Target, a DUF961 domain-containing protein from Bacillota: MKITDLIIDPKSLGSKLWLVEVSPAYEYQNNRRTDTVLGYRYTVALPEKCLEKVNVRIDGEKRMDTPDGYAEVRFDGLEVFIYWSQGQPQVGARAAGVHLVNPKA

Starting minibinder: SSNFHEFPPVTQMMIILRMLEMSRREFLAEPDDRGARRRFREVYDYARRLYRRFRREVRPYAPLIERTIREAERALYGQ

Structure prediction before any mutation:
């Protein structure tokens, strides 16, 4: 079986994604943070999953700022994957872009 | 906390079996790497606990699960 069989359908996170925070994703070397920003993490709450949070990594420049409260968003090319950290499986996510679902008119 | 526990039992088990196979390959490729061995052992222990917890739900896959765990055990502890 291929690793692609472990890629989780992003729709399994629910139909709504609420952005609550945008923060820089720094490069680390030997557990030390450098000053290099590789991209940004978009922390989304999952209202259909007891408001659990998932961080979505988008490399490159910041696409939007932390909202006041929350903002409903959608991602381009959202990929959800599982990785191992601190003795446990963890859910990770990456995407190519992010957009507000209901932008102001 | 981790969203992994919200997946269905069969899904959790199959993901962990894949991770066990991956960590076994990493360990066998570099047997003297203490980090790789530790990670492999951690995934193995987790896979056994998960199988015990979900034995009924994953029963149709028991031969595959048990074979995969035995292969890992042999690589970690057996000759």
């Amino acid at each position: 079986m291929k690793i692609t069989d472990l890629i989780i359908d992003p729709k399994s996170l629910g139909s709504k994604l609420w952005l609550v925070e945008v923060s820089p994703a720094y490069e680390y070397q030997n557990n030390r943070r450098t000053d290099t920003v590789l991209g940004y993490r978009y922390t989304v709450a999952l209202p259909e999953k007891c408001l659990e949070k998932v961080n979505v990594r988008i490399d490159g420049e910041k696409r939007m700022d932390t909202p006041d409260g929350y903002a409903e968003v959608r991602f381009d090319g959202l990929e959800v994957f599982i990785y191992w950290s601190q003795g446990q499986p963890q859910v990770g996510a990456r995407a190519a872009g992010v957009h507000l679902v209901n932008p102001k008119a | 906390s981790s969203n992994f526990h919200e997946f269905p039992p069969v899904t959790q088990m199959m993901i962990i079996l894949r991770m066990l196979e991956m960590s076994r390959r990493e360990f066998l490729a570099e047997p003297d790497d203490r980090g790789a061995r530790r990670r492999f052992r951690e995934v193995y222990d987790y896979a056994r606990r998960l199988y015990r917890r979900f034995r009924r739900e994953v029963r149709p896959y028991a031969p595959l699960i048990e074979r995969t765990i035995r292969e890992a055990e042999r690589a970690l502890y057996g000759q």

All structures and outcomes here are computed predictions, not measurements.

## Variant 1

Up, down or flat: binding after the binder swaps Arg18→Val + Met22→Glu + Thr68→Ala?

Result: Predicted flat. Val18 keeps arginine's contact with target Leu6 and adds Met1, Lys2 and Ile3, to no evident benefit. Glu22 meets target Ile3 as methionine did, and position 68 is off the interface. The starting sequence remains the working design.

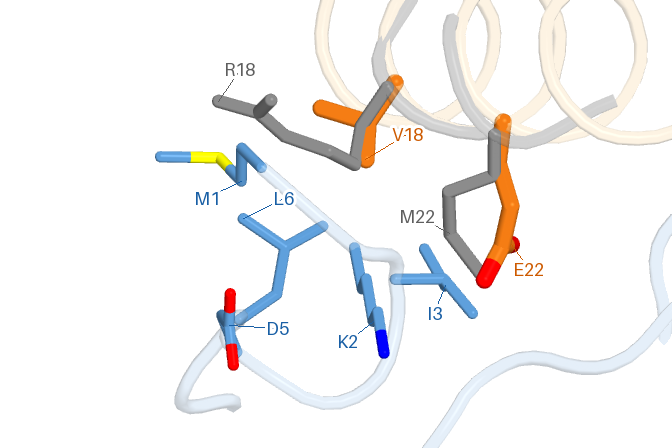
Arg18→Val + Met22→Glu near target Met1, Lys2, Ile3 and Leu6, with old side chains gray, new ones orange and target residues blue. Here and below, any dashes link polar atoms that lie close in one sampled model; the text goes by what most predictions agree on, which may be fewer bonds.

## Variant 2

Is the Ser2→Ala variant a stronger or weaker binder than the working design?

Result: Neither, by prediction. This loop residue trades a hydrogen bond to target Pro89's backbone for a backbone bond with Lys53 and packing against Val54. The exchange seems even, and Ser2 stays.

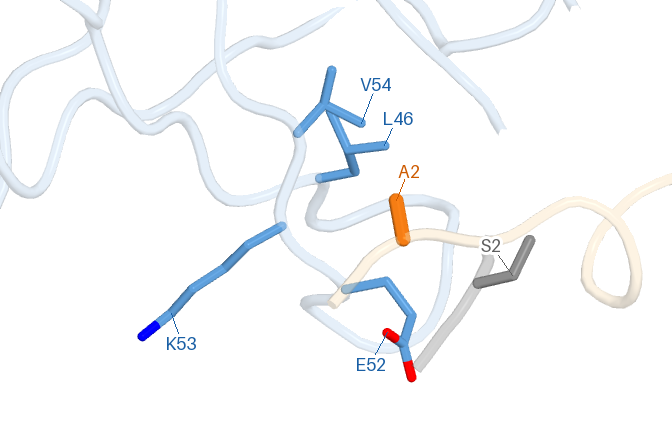
Ser2→Ala near target Lys53 and Val54, with the old binder overlaid on the new pose.

## Variant 3

Which binds more tightly, Thr11→Asp + Arg34→Glu + Phe54→Tyr or the working design?

Result: Neither; they are modelled as equivalent. None of these helix positions steadily touches the target before or after, and the swaps are dropped.

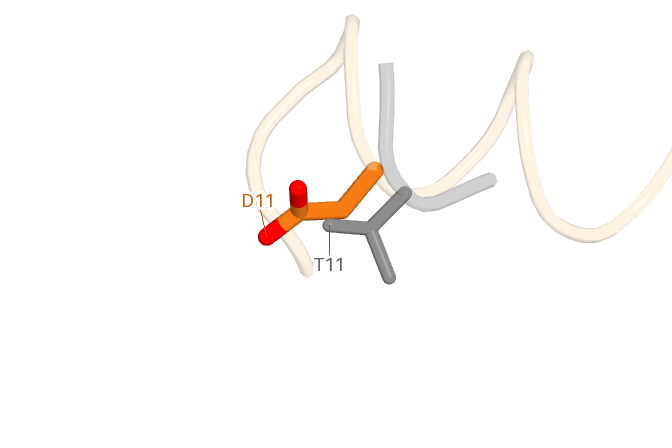
Thr11→Asp, with no target residue close enough to draw.

## Variant 4

Is Glu6→Ile + Ala36→Leu + Arg39→Lys favourable or unfavourable for binding?

Result: Strongly favourable in the prediction, and all three swaps enter the working design. Glu6 lay against target Lys49 and the like-charged Glu52. Ile6 packs against both and adds a backbone hydrogen bond to Lys49. Relieved repulsion is a plausible cause, though the swap is not tested alone. Position 36 stays off the interface, and position 39 stays against target Trp84.

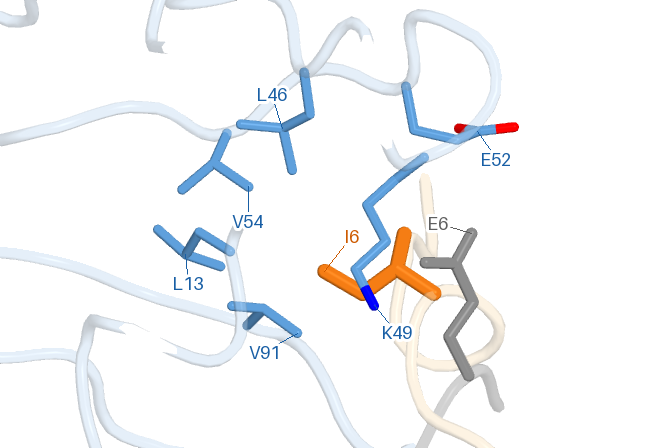
Glu6→Ile among target Leu46, Lys49, Glu52 and Val91.

## Variant 5

How would Ser1→Asn + Asn3→Glu + Phe7→Gly change the interaction?

Result: It is predicted to weaken greatly, so the swaps are discarded. Glycine lacks the ring that rested on target Ile8, Ser12, Ile82 and Val91. Glu3 loses asparagine's hydrogen bond to target Lys53's backbone and its packing against Val91, while position 1 had little contact to lose. Together, the swaps probably unseat the binder's loop.

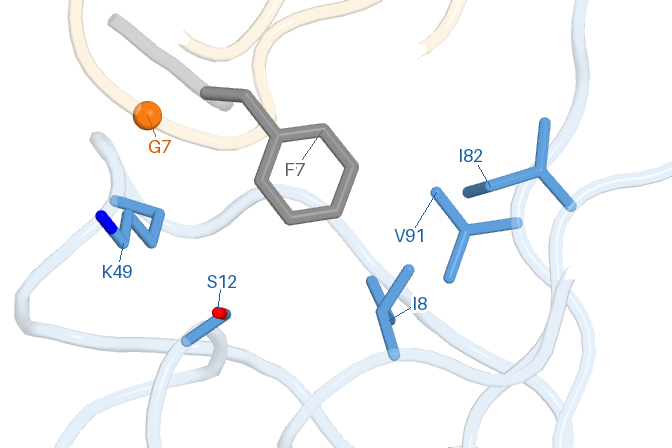
Phe7→Gly beside target Ile8, Ser12, Ile82 and Val91.

## Variant 6

Does binding get worse or better with Arg18→Val + Phe40→Leu + Tyr77→Phe?

Result: Better, the prediction says, and all three are carried forward. Val18 touches target Leu6 as arginine did, and positions 40 and 77 make no lasting target contact. Valine suits a nonpolar neighbour, but the contacts do not explain the gain.

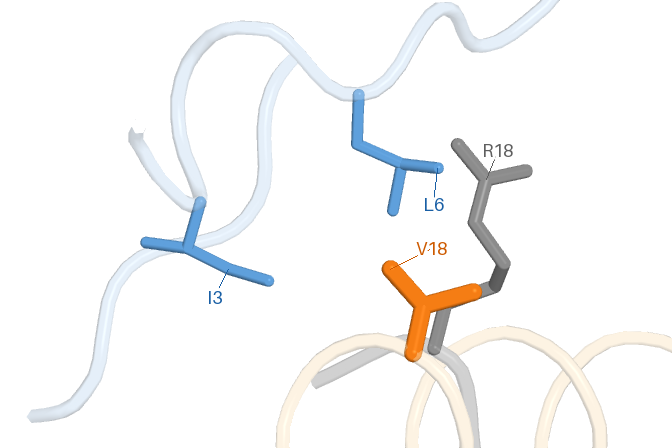
Arg18→Val beside target Ile3 and Leu6.

## Variant 7

Does His5→Tyr + Ile16→Val + Tyr46→Phe send binding up or down, or leave it flat?

Result: Down, as computed, so none is kept. Tyr5 loses histidine's hydrogen bond to target Glu52, and the shorter Val16 no longer reaches target Pro89. Phe46 retains target Trp84 and Pro89 and adds Gln88, making the other swaps likelier causes.

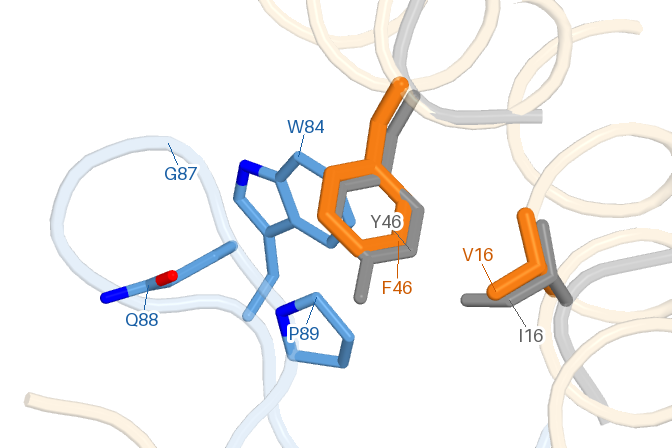
Tyr46→Phe + Ile16→Val near target Trp84, Gln88 and Pro89.

## Variant 8

Does Met19→Ile + Met22→Tyr + Glu42→Phe make a stronger or weaker binder?

Result: A weaker one, by prediction; the working design stands. Ile19 leaves target Trp84 for Ile3 and Leu6, while Tyr22 moves from target Ile3 to Met1. Phe42 touches target Trp84 but cannot replace glutamate's hydrogen bond. Binder Phe7 and Ile15 also lose target Ile82, so the cost may be shared.

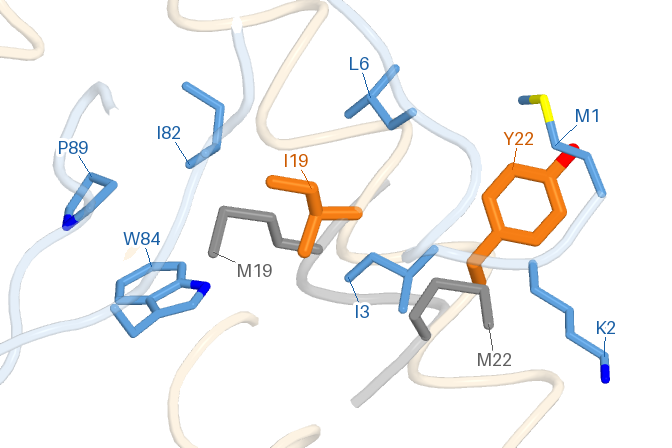
Met19→Ile + Met22→Tyr near target Met1, Ile3, Ile82 and Trp84.

## Variant 9

Which holds the target more tightly, His5→Phe + Ile6→Phe + Val43→Ile or the working design?

Result: The working design, by a large predicted margin. Phe5 gives up the hydrogen bond to target Glu52. Phe6 reaches target Leu13 but loses Val91 and the backbone bond to Lys49, perhaps because its ring fits poorly. Position 43 still meets target Trp84.

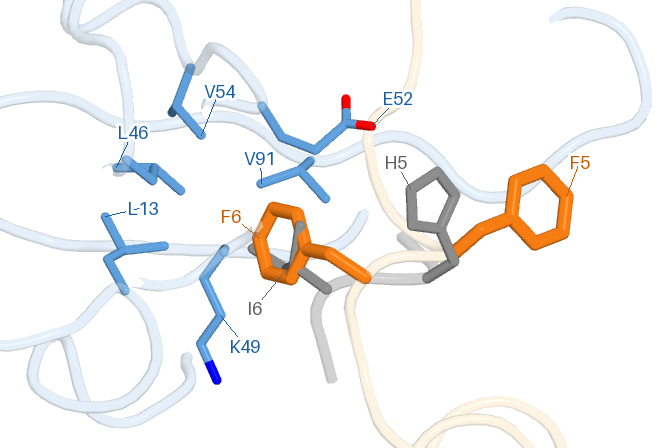
Ile6→Phe + His5→Phe near target Leu13, Lys49, Glu52 and Val91.

## Variant 10

Is Met22→Glu alone favourable or unfavourable?

Result: Predicted favourable, and it joins the working design. Where methionine only packed against target Ile3, glutamate hydrogen-bonds to that residue's backbone and rests against Lys2. Binder Val18 also gains target Ile3. The new bond probably helps: it is absent from variant 1, which includes this swap without improving.

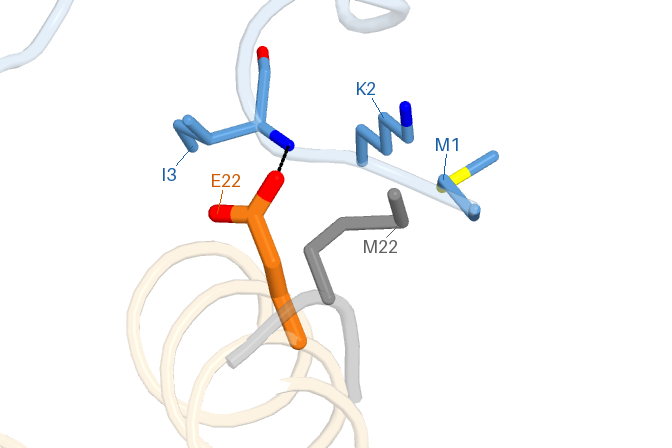
Met22→Glu beside target Met1, Lys2 and Ile3.

## Variant 11

What would Ser1→Glu + Ile6→Leu + Glu42→Lys do to the interaction?

Result: Weaken it, as modelled, so the swaps are set aside. Leu6 gains target Leu13 but loses Leu46 and the backbone bond to Lys49, suggesting that shape matters here. Lys42 cannot accept a hydrogen bond from target Trp84 and only grazes it. Position 1 remains marginal.

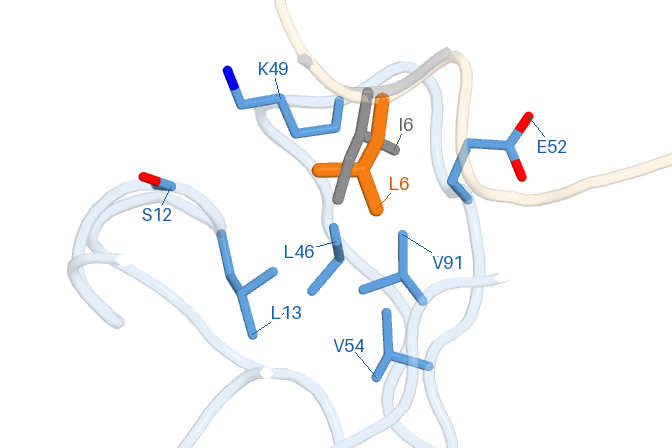
Ile6→Leu among target Leu13, Leu46, Lys49 and Val91.

## Variant 12

Is binding better or worse with Asn3→Asp + Ile16→Val + Glu42→Ile?

Result: Much worse in the prediction, and nothing is retained. Asp3 keeps the bond to target Val91's backbone but loses that to Lys53, possibly because aspartate lacks asparagine's donor group. Val16 hardly reaches target Pro89, and Ile42 touches target Trp84 without the hydrogen bond. Their separate costs are unknown.

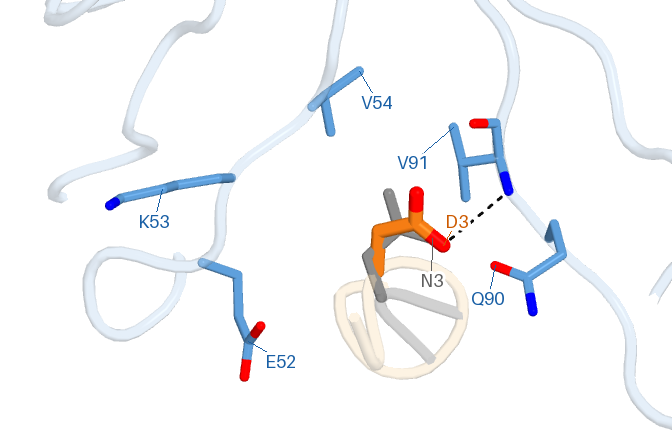
Asn3→Asp beside target Lys53 and Val91.

## Variant 13

Up, down or flat: binding after Lys39→Arg?

Result: Computed as flat, so Lys39 stays. Both long, positive side chains lie against target Trp84. This reversal suggests that variant 4 owes its gain to its other swaps.

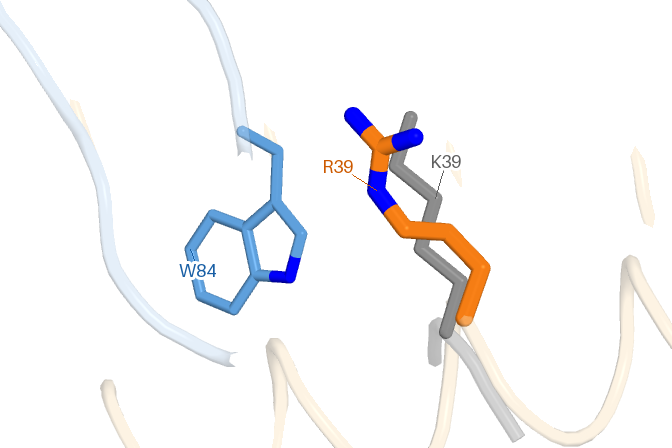
Lys39→Arg beside target Trp84.

## Variant 14

Is Phe7→Trp + Ile15→Asn + Arg25→Glu stronger or weaker than the working design?

Result: Far weaker by prediction, and not adopted. Trp7 hydrogen-bonds to target Ser12 but trades Ile82 for Leu13. Asn15 bonds to target Leu6's backbone, yet puts a polar group against nonpolar Ile82. Glu25 loses arginine's bond to target Met1's backbone. The new bonds apparently cannot offset these changes and the contacts lost along the binder's loop.

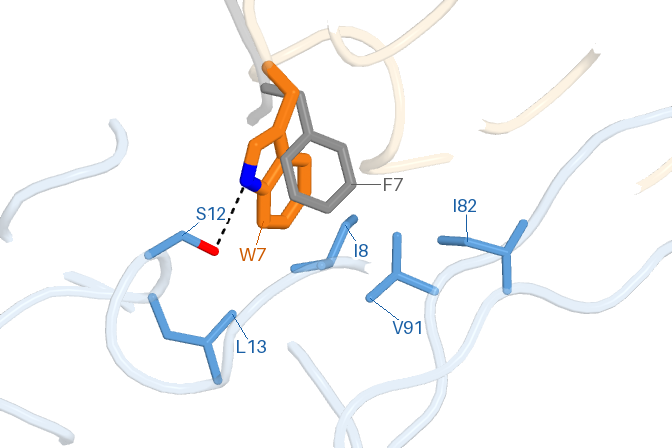
Phe7→Trp among target Ile8, Ser12, Leu13, Ile82 and Val91.

## Variant 15

Between Phe7→Asp + Ile15→Val + Glu42→Thr and the working design, which binds more tightly?

Result: The working design is predicted to, by far. The variant cannot be placed reliably, so its contacts are unknown. Charge in Phe7's largely nonpolar site is a plausible problem, as is shortening the side chains that met target Ile82 and Trp84.

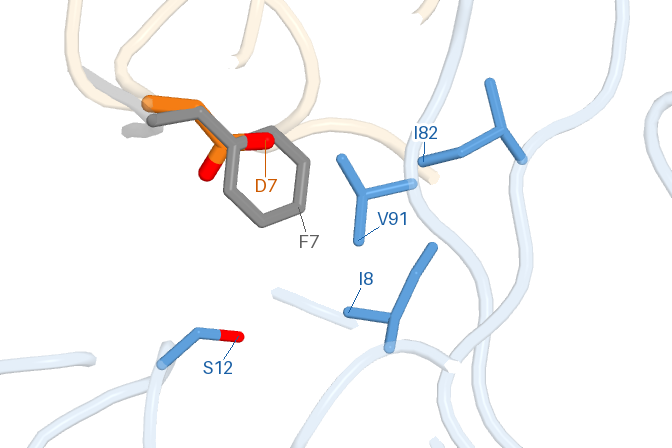
Phe7→Asp near target Ile8, Ile82 and Val91, with the variant overlaid on the working design's pose.

## Variant 16

Is Lys39→Glu favourable or unfavourable for binding?

Result: Unfavourable, as modelled, so lysine remains. Glu39 loses target Trp84, and binder Val18 loses target Leu6. Since lysine and arginine both serve, the ring may prefer a long, positive neighbour.

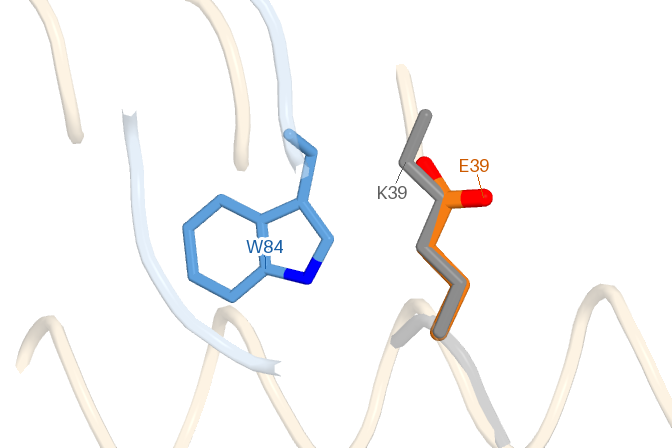
Lys39→Glu beside target Trp84.

## What does this target want from a binder?

The best design carries Glu6→Ile + Arg18→Val + Met22→Glu + Ala36→Leu + Arg39→Lys + Phe40→Leu + Tyr77→Phe. It is predicted to bind far better than the start, with a confidently modelled interface.

Final sequence: SSNFHIFPPVTQMMIILVMLEESRREFLAEPDDRGLRRKLREVYDYARRLYRRFRREVRPYAPLIERTIREAERALFGQ

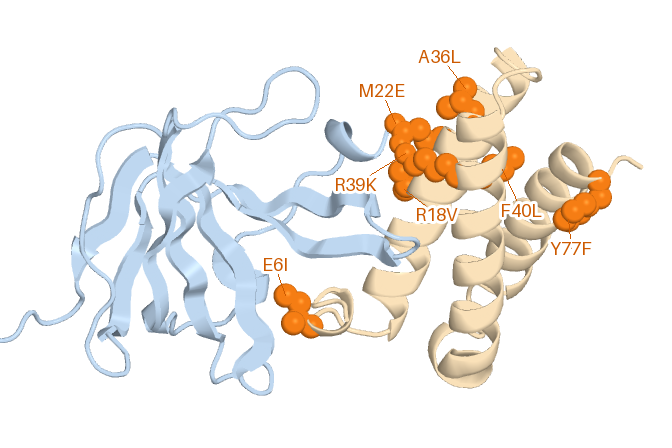
The final complex, with the target pale blue, the binder pale orange and changed side chains as orange spheres.

In the binder's loop, the predictions favour nonpolar side chains that fit: Phe4 against target Ile82 and Pro89, Ile6 against target Leu46 and Val91, and Phe7 against target Ile8, Ile82 and Val91. Binder Asn3 adds hydrogen bonds to the target's backbone.

Along the first helix, they favour nonpolar Ile15, Ile16, Val18 and Met19, followed by Glu22 and Arg25 bonding to the backbone at the target's N-terminus. The second helix surrounds target Trp84 with lysine or arginine at 39, a hydrogen-bonding Glu42, and packing from Val43 and Tyr46.

The predictions disfavour glutamate at binder position 39. Less certainly, since these swaps come in groups, they argue against glutamate, leucine or phenylalanine at 6, shortening Ile16, and replacing Asn3, His5, Phe7, Ile15 or Glu42.